The target is the protein CobE from Sinorhizobium sp.

Target sequence: MPSGQHSAQTTKAGAGLVLGLGCERRTPAEEVIALAERALADAGVAPGDLRLVASLDARAEEPAILAAAQHFAVPAAFYDAATLEAEASRLANPSEIVFAYTGCHGVAEGAALVGAGREAVLIVQKIVSAHATAALAGPATLRAEKRIQAAEAV

Starting binder sequence: NKLPPGFYRIKLKSGKIFIIPPQLAEYMKKYREEMLEEFEEREKKGLAPDPDEALPEVVARKKKEKQQ

Backbone model:
Amino acid sequence: MPSGQHSAQTTKAGAGLVLGLGCERRTPAEEVIALAERALADAGVAPGDLRLVASLDARAEEPAILAAAQHFAVPAAFYDAATLEAEASRLANPSEIVFAYTGCHGVAEGAALVGAGREAVLIVQKIVSAHATAALAGPATLRAEKRIQAAEAV
Amino acid sequence: NKLPPGFYRIKLKSGKIFIIPPQLAEYMKKYREEMLEEFEEREKKGLAPDPDEALPEVVARKKKEKQQ
């Protein structure tokens, strides 16, 4: 059952926040979940606002990514490298090394953008841990709100 | 094996695959068509999937609102 906290309210959460994840095989689930929680905290959003976890199809059976989907109680989506690479122009942190290994220039950012849709933007650019990456994508209005909030906090 | 216990896989008409965690898998077994339709509709709009929108009480409310 999906979380009952997410009611019919369509405000800040209705446009679909997507968590993109990349990780090495056999990365501990706790590491990936902690990194995901950091990304959500950086965005200033509640975990209940998340709608999807996304990654590369080669990681479709990766326990840590599935554990993150279970932790947040959201579906997991997996995209092939070509689909992720179509987002190359929208990546904030493209990597030639990642391209050499996967065929796309960014897994976490690419998966977040693909999952969130063509109108989405990166809310949290790629952050890294020892063996994993995370990024958040969602509606452009959330990014504009973050920019205004960050300027006021200075 | 491929998926841990309780996880469920669905495939959209586009070929996209979603893995459903145990908390949602019971609803997918009962309301598969409603959830697939909602996932497909949100994909057409460029939105991430929202399984809450496929809950029976939400679907019933949407039908009532359309009739008004």
């Amino acid at each position: 059952m999906p979380s009952g906290q997410h009611s019919a309210q369509t405000t800040k959460a209705g446009a679909g926040l997507v968590l993109g994840l990349g990780c090495e095989r056999r990365t501990p689930a706790e590491e990936v979940i902690a990194l995901a929680e950091r990304a959500l905290a950086d965005a200033g959003v509640a975990p209940g606002d998340l709608r999807l976890v996304a990654s590369l199809d080669a990681r479709a059976e990766e326990p840590a990514i599935l554990a993150a989907a279970q932790h947040f109680a959201v579906p997991a989506a997996f995209y092939d490298a070509a689909t992720l690479e179509a987002e190359a122009s929208r990546l904030a942190n493209p990597s030639e090394i990642v391209f050499a290994y996967t065929g796309c220039h960014g897994v976490a950012e690419g998966a977040a953008l693909v999952g969130a849709g063509r109108e989405a933007v990166l809310i949290v650019q790629k952050i890294v841990s020892a063996h994993a990456t995370a990024a958040l994508a969602g509606p452009a209005t959330l990014r504009a709100e973050k920019r205004i909030q960050a300027a006021e906090a200075v | 094996n491929k998926l841990p216990p309780g996880f469920y896989r669905i495939k959209l008409k586009s070929g996209k695959i979603f893995i459903i965690p145990p908390q949602l898998a019971e609803y997918m077994k009962k309301y598969r068509e409603e959830m697939l339709e909602e996932f497909e509709e949100r994909e057409k709009k460029g939105l991430a999937p929202d399984p809450d929108e496929a809950l029976p009480e939400v679907v019933a409310r949407k039908k009532k609102e359309k009739q008004q």

All structures and binding effects described here are computed predictions, and experiments might show something different.

The first round combines K2Y and F7M, and the variant scores below the starting design. Both positions lie in binder loops, where Lys2 rests against target Glu61 and Phe7 covers target Leu66 and Gln70. The edited binder cannot be placed reliably, so its contacts are unknown. Losing either the positive charge near Glu61 or the ring over Leu66 could be responsible.

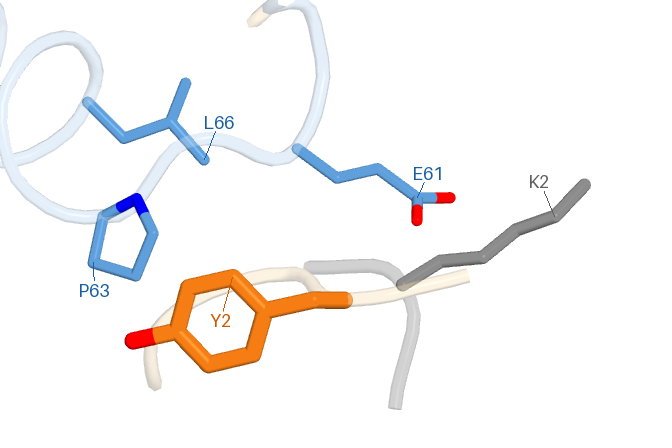
The K2Y edit, with the old side chain in gray, the new one in orange, and target Glu61, Pro63 and Leu66 in blue. Throughout, dashed lines are the polar contacts of just the one model drawn; only those that persist from model to model count as bonds in the text.

Round 2 tries F7Y, which scores level with the start. The tyrosine keeps a ring against target Leu66 and adds hydrogen bonds to the Leu66 backbone and to Gln70, in place of phenylalanine's packing on Gln70. These bonds bring no net gain, perhaps because the same groups could bond equally well to water.

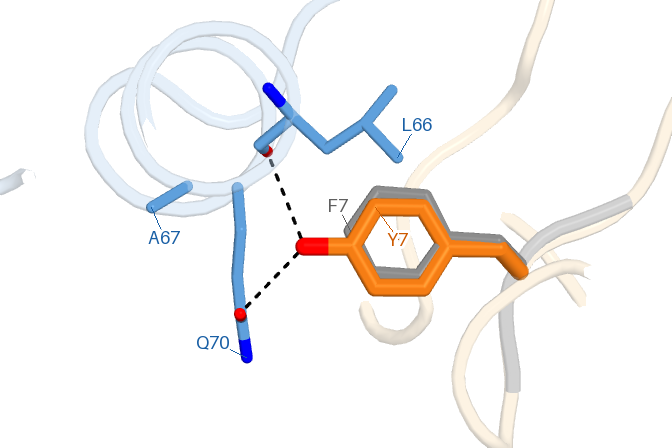
The F7Y edit beside target Leu66, Ala67 and Gln70.

With D52L in round 3, the modelled interaction is about unchanged. Asp52, in the binder's second helix, touches target His6, whereas the leucine meets target Arg51 and Pro75 in a shifted pose. Changes elsewhere may offset one another: binder Arg9 gains a salt bridge to target Glu61, while binder Pro21 leaves target Ala69 and Gln70. The starting design stays in place.

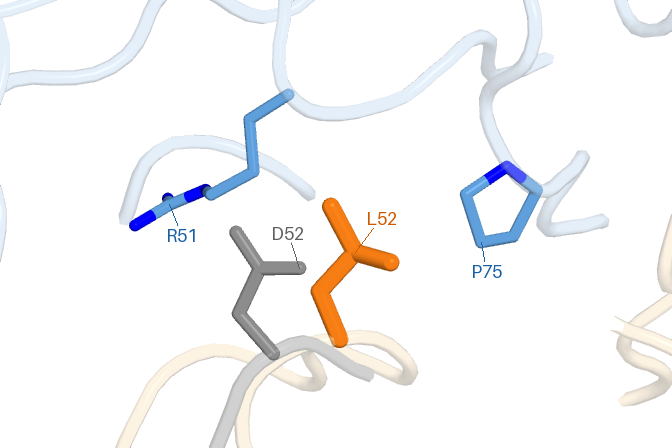
The D52L edit with target Arg51 and Pro75, the old binder superimposed on the new pose.

Round 4 pairs N1Q with D52L, and the modelled interaction gets stronger. At the binder's N-terminus, Asn1 has no stable partner, but the longer Gln1 reaches target Glu61. Binder position 52 gives up target His6 without finding a lasting replacement. Since D52L alone is neutral, the gain probably comes from N1Q or from the combination. Both edits are carried forward.

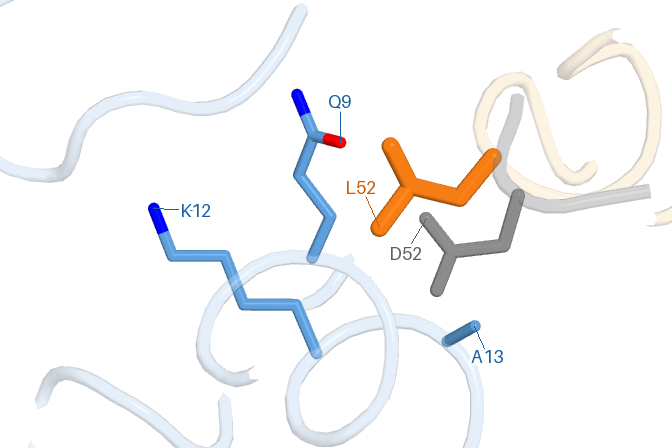
The D52L edit near target Gln9, Lys12 and Ala13, with the old binder overlaid on the new pose.

Q23F, in round 5, scores far below the best design so far. The binder's loop residue Gln23 hydrogen-bonds to the backbone of target Gln70 and lies against Gln70 and Ala73. A phenylalanine side chain cannot make that bond and needs more room. Either could explain the drop, although the variant yields no dependable pose in which to check.

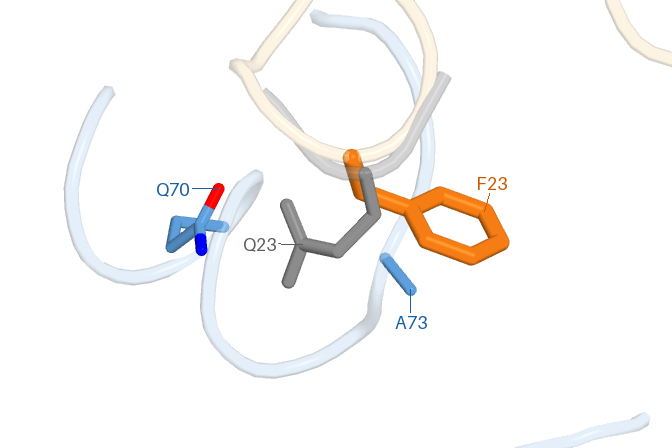
The Q23F edit with target Gln70 and Ala73.

In round 6, Y27K makes the modelled interaction weaker. Neither tyrosine nor lysine at this position in the binder's first helix touches the target consistently, so local contacts do not explain the result. Any effect may be indirect, as binder Asp50 loses its packing and salt bridge with target Arg51.

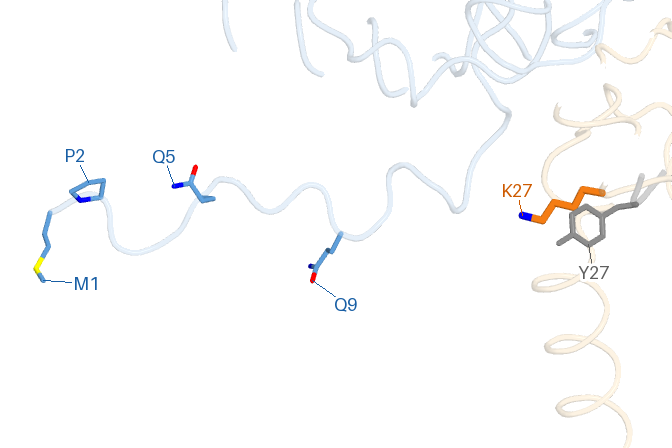
The Y27K edit near target Met1, Pro2, Gln5 and Gln9.

Round 7 brings I19M and D50V together, and the pair scores about even with the best design so far. In the binder's second strand, Met19 keeps isoleucine's contacts with target Leu66 and Phe78 and the backbone hydrogen bond to target Ala76. Binder Val50, in a loop, cannot form aspartate's salt bridge to target Arg51, and the pose shifts. That bridge appears dispensable here, unless the methionine compensates.

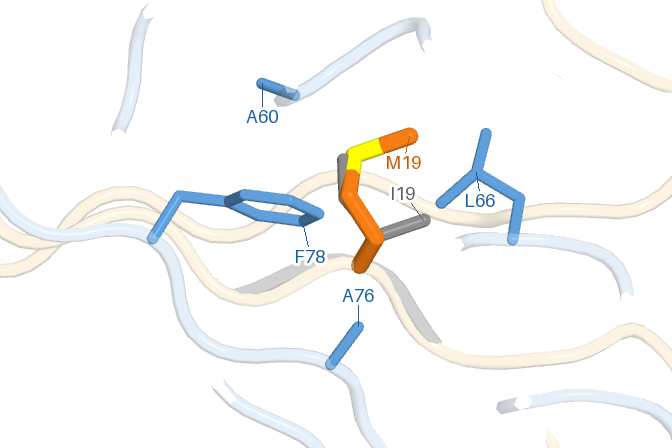
The I19M edit among target Ala60, Leu66, Ala76 and Phe78.

The edit in round 8 is A48K, and the modelled interaction gets weaker. The small binder loop residue Ala48 sits against target Ala116. Lysine instead lies along target Val114 and Gly117 and hydrogen-bonds to the Val114 backbone, while binder Gln1 loses target Glu61. The new contacts may not repay the cost of confining a long, charged side chain.

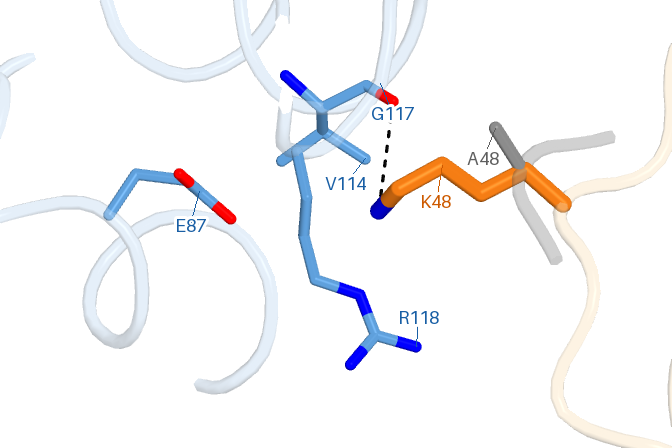
The A48K edit with target Glu87, Val114, Gly117 and Arg118, the old binder superimposed on the new pose.

Round 9 combines P22E and L52M, which together score far below the best design so far. Before the edits, binder Pro22 touches target Gln70 and binder Leu52 has no consistent partner; afterwards, the binder's placement is uncertain. Proline restricts the backbone, so replacing it could loosen a loop that meets the target, but the two edits are not tested separately.

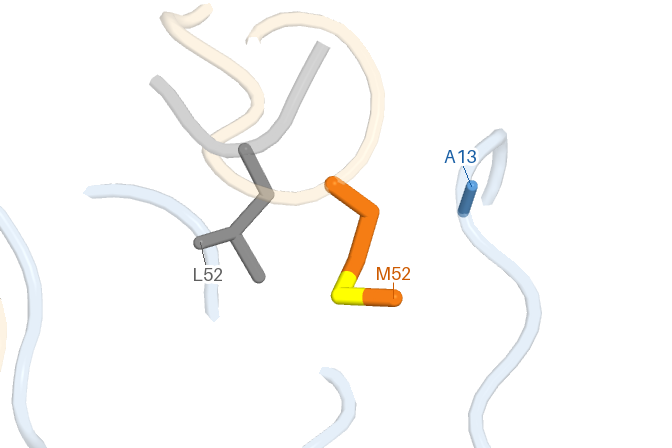
The L52M edit near target Ala13, with the old binder overlaid on the new pose.

With I19V in round 10, the modelled interaction gets weaker. Valine preserves the binder strand's backbone hydrogen bond to target Ala76 and still touches target Leu66 and Phe78. Being one carbon smaller than isoleucine, it probably fills this hydrophobic patch less well. Binder Gln1 also slips away from target Glu61.

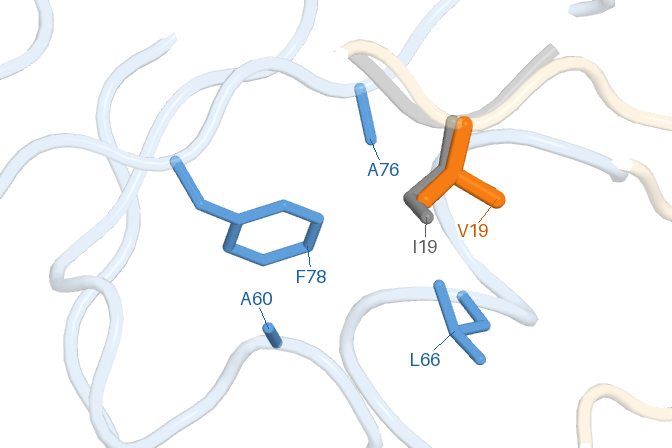
The I19V edit among target Ala60, Leu66, Ala76 and Phe78.

Round 11 tests I20F, and the variant scores above the best design so far. Both side chains extend from the binder's second strand onto target Pro75. Aromatic rings stack favorably against proline, so a better fit to the same partner is a plausible cause. The gain comes even though binder Gln1 no longer packs against target Glu61. I20F is kept alongside N1Q and D52L.

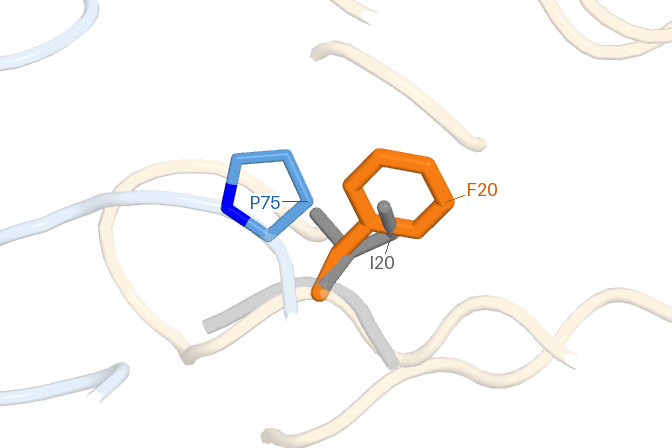
The I20F edit beside target Pro75.

I17Q, in round 12, leaves the modelled interaction much as it was. Like isoleucine, glutamine at this binder strand position lies against target Phe78 and shares a backbone hydrogen bond with it, although the overall pose moves. The tolerance suggests that backbone pairing matters more here than a hydrophobic side chain.

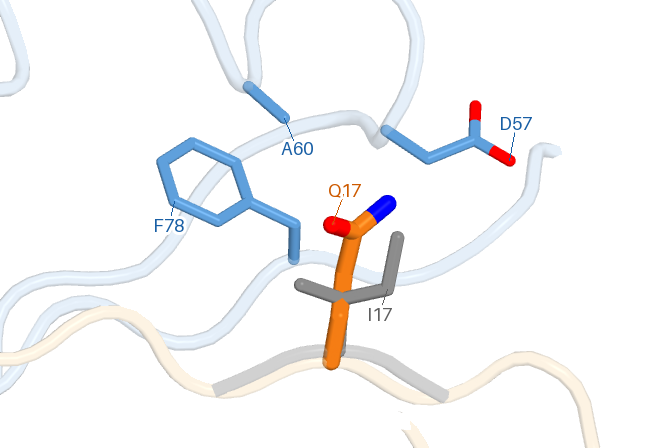
The I17Q edit with target Asp57, Ala60 and Phe78.

In round 13 the edit is D50E, and the modelled interaction gets stronger. Binder Asp50 forms a salt bridge with target Arg51, whereas the longer glutamate only grazes it. The pose shifts, and target Leu52 now meets binder Phe18 instead of binder Pro51. The local contact does not explain the gain, which may come from this repositioning. D50E is carried forward.

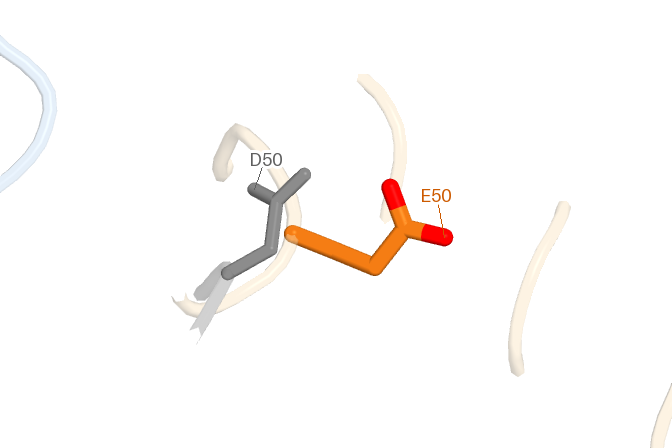
The D50E edit, with the old binder overlaid on the new pose and no target residue near enough to draw.

Round 14 reverses a charge with E53K and scores on a par with the best design so far. Glu53, in the binder's second helix, has no regular partner. Lysine reaches target Thr10 and hydrogen-bonds to the backbone of target Gly48, but such contacts from a flexible side chain may be worth little.

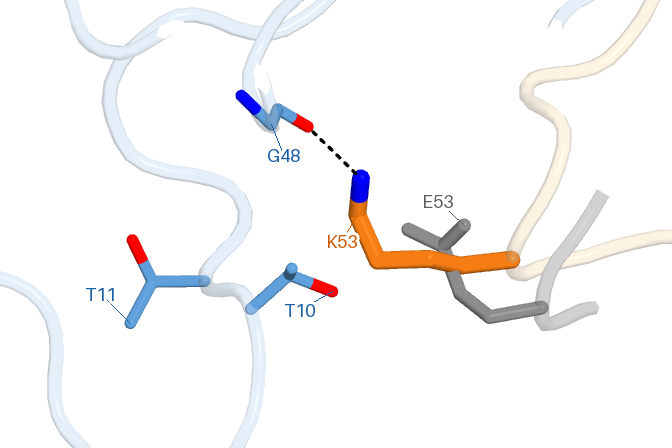
The E53K edit with target Thr10, Thr11 and Gly48.

I17F, in round 15, makes no clear difference to the modelled interaction. Binder Phe17 retains the packing and backbone bond with target Phe78 and extends to target Asp57 and Ala60. Isoleucine, glutamine and phenylalanine thus perform alike, which again points to the backbone as this position's main contribution.

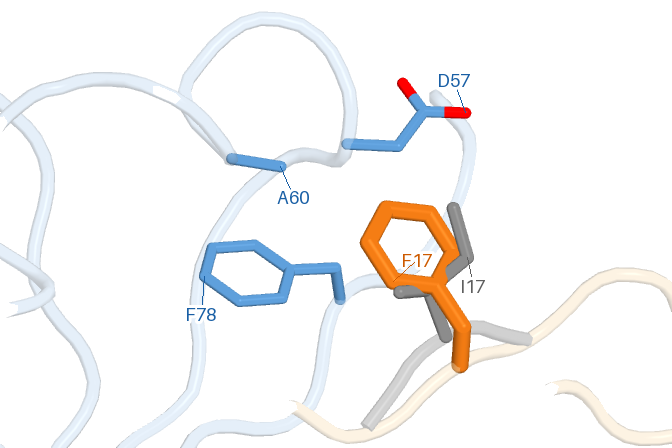
The I17F edit with target Asp57, Ala60 and Phe78.

Round 16 applies Y27K to the current binder, and it scores about the same as the best design so far. Neither residue at binder position 27 holds a contact with the target. The penalty from round 6 does not recur with Phe20 and Glu50 in the binder, so it seems to depend on the surrounding design.

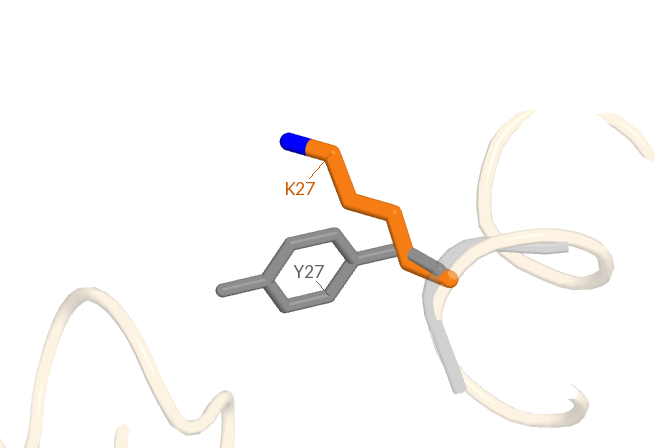
The Y27K edit, with no target residue near enough to draw.

With K45D in round 17, the modelled interaction holds steady. Lys45, in the binder's first helix, only brushes target Arg118. Aspartate could in principle attract that arginine, but it forms no persistent contact, which suggests that the position is too peripheral for its charge to matter.

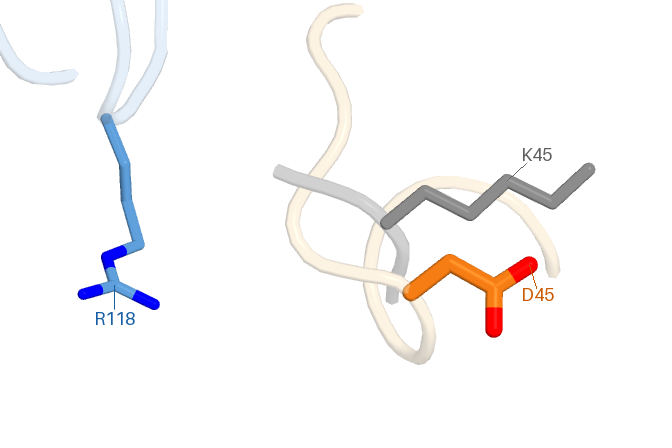
The K45D edit near target Arg118.

Round 18 joins K16R and R42K, and the result scores level with the best design so far. In the binder's second strand, Arg16 rests on target Tyr79 as lysine does. In its first helix, Arg42 lies near the like-charged target Arg51, while Lys42 has no settled contact. Any relief of that repulsion brings no visible benefit to the pair.

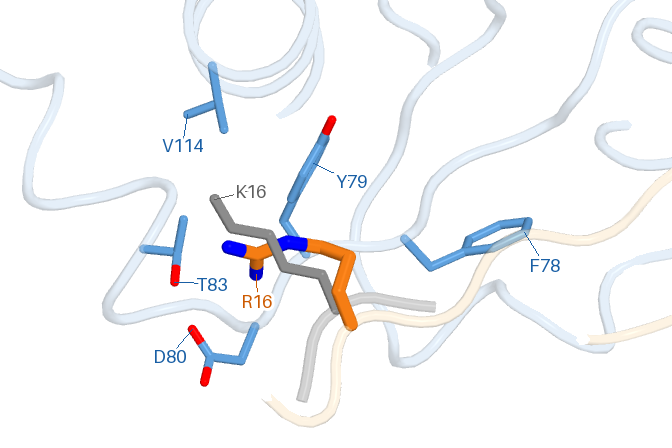
The K16R edit with target Phe78, Tyr79, Asp80, Thr83 and Val114.

Round 19 combines F7W and I19V, and the modelled interaction is essentially unchanged. Binder Trp7 covers target Leu66 and Gln70 as phenylalanine does. Binder Val19 keeps target Phe78 and the backbone bond to Ala76, and now leans on Ala76, but loses Ala60 and Leu66. Given the cost of I19V in round 10, either the larger ring compensates or the intervening edits make valine more tolerable. Neither edit is kept.

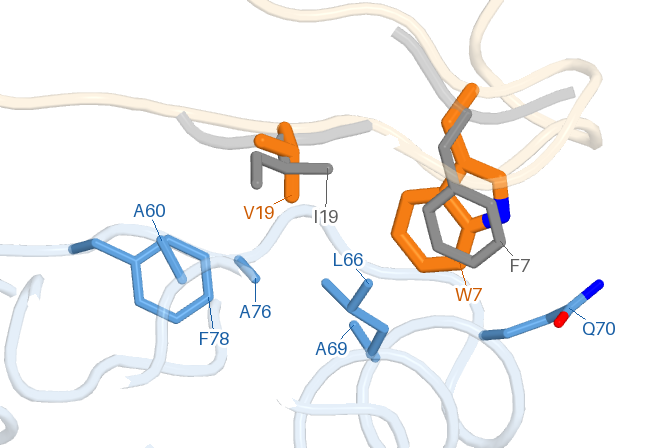
The I19V and F7W edits with target Ala60, Leu66, Ala69, Gln70, Ala76 and Phe78.

The best design overall is the one from round 13, carrying N1Q, I20F, D50E and D52L. It scores far above the start, and its interface is predicted with moderate confidence.

Final binder sequence: QKLPPGFYRIKLKSGKIFIFPPQLAEYMKKYREEMLEEFEEREKKGLAPEPLEALPEVVARKKKEKQQ

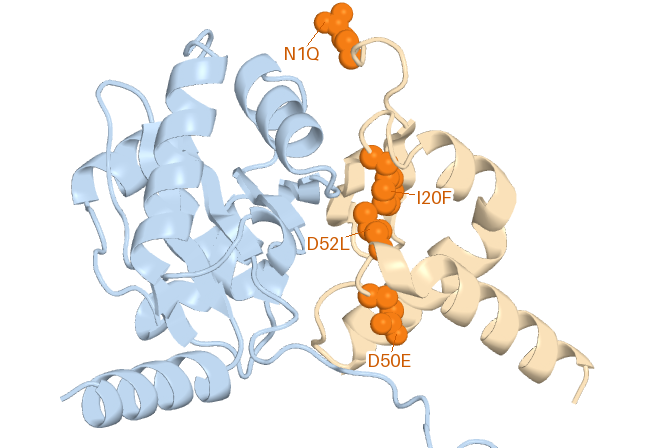
The whole final complex, with the target in pale blue, the binder in pale orange and the side chains that differ from the start as orange spheres.

Against CobE, the predictions favor a binder strand that pairs with the target's own, through backbone hydrogen bonds from binder positions 17 and 19 to target Phe78 and Ala76. Position 17 accepts varied side chains. Position 19 appears best served by a hydrophobic one large enough to span target Leu66 and Phe78, such as isoleucine. At position 20, phenylalanine is preferred to isoleucine against target Pro75, while binder Phe18 covers target Leu52 and Ala77.

Beside the strand, the favored design keeps an aromatic ring at binder position 7 over target Leu66 and Gln70. The binder loop from Pro21 to Leu24 follows the target between Ala69 and Pro75, with Gln23 supplying a hydrogen bond to the target backbone. Toward the edges, the predictions favor alanine at binder position 48, glutamate at 50, and glutamine at 1 together with leucine at 52, although the structural reasons are less clear.

The predictions argue against phenylalanine at binder position 23, lysine at 48 and valine alone at 19, and against the pairs K2Y with F7M and P22E with L52M. Added contacts at binder positions 17 and 53 bring no computed gain, so preserving the strand pairing, its hydrophobic packing and the adjoining loop appears more useful than simply touching more of the target.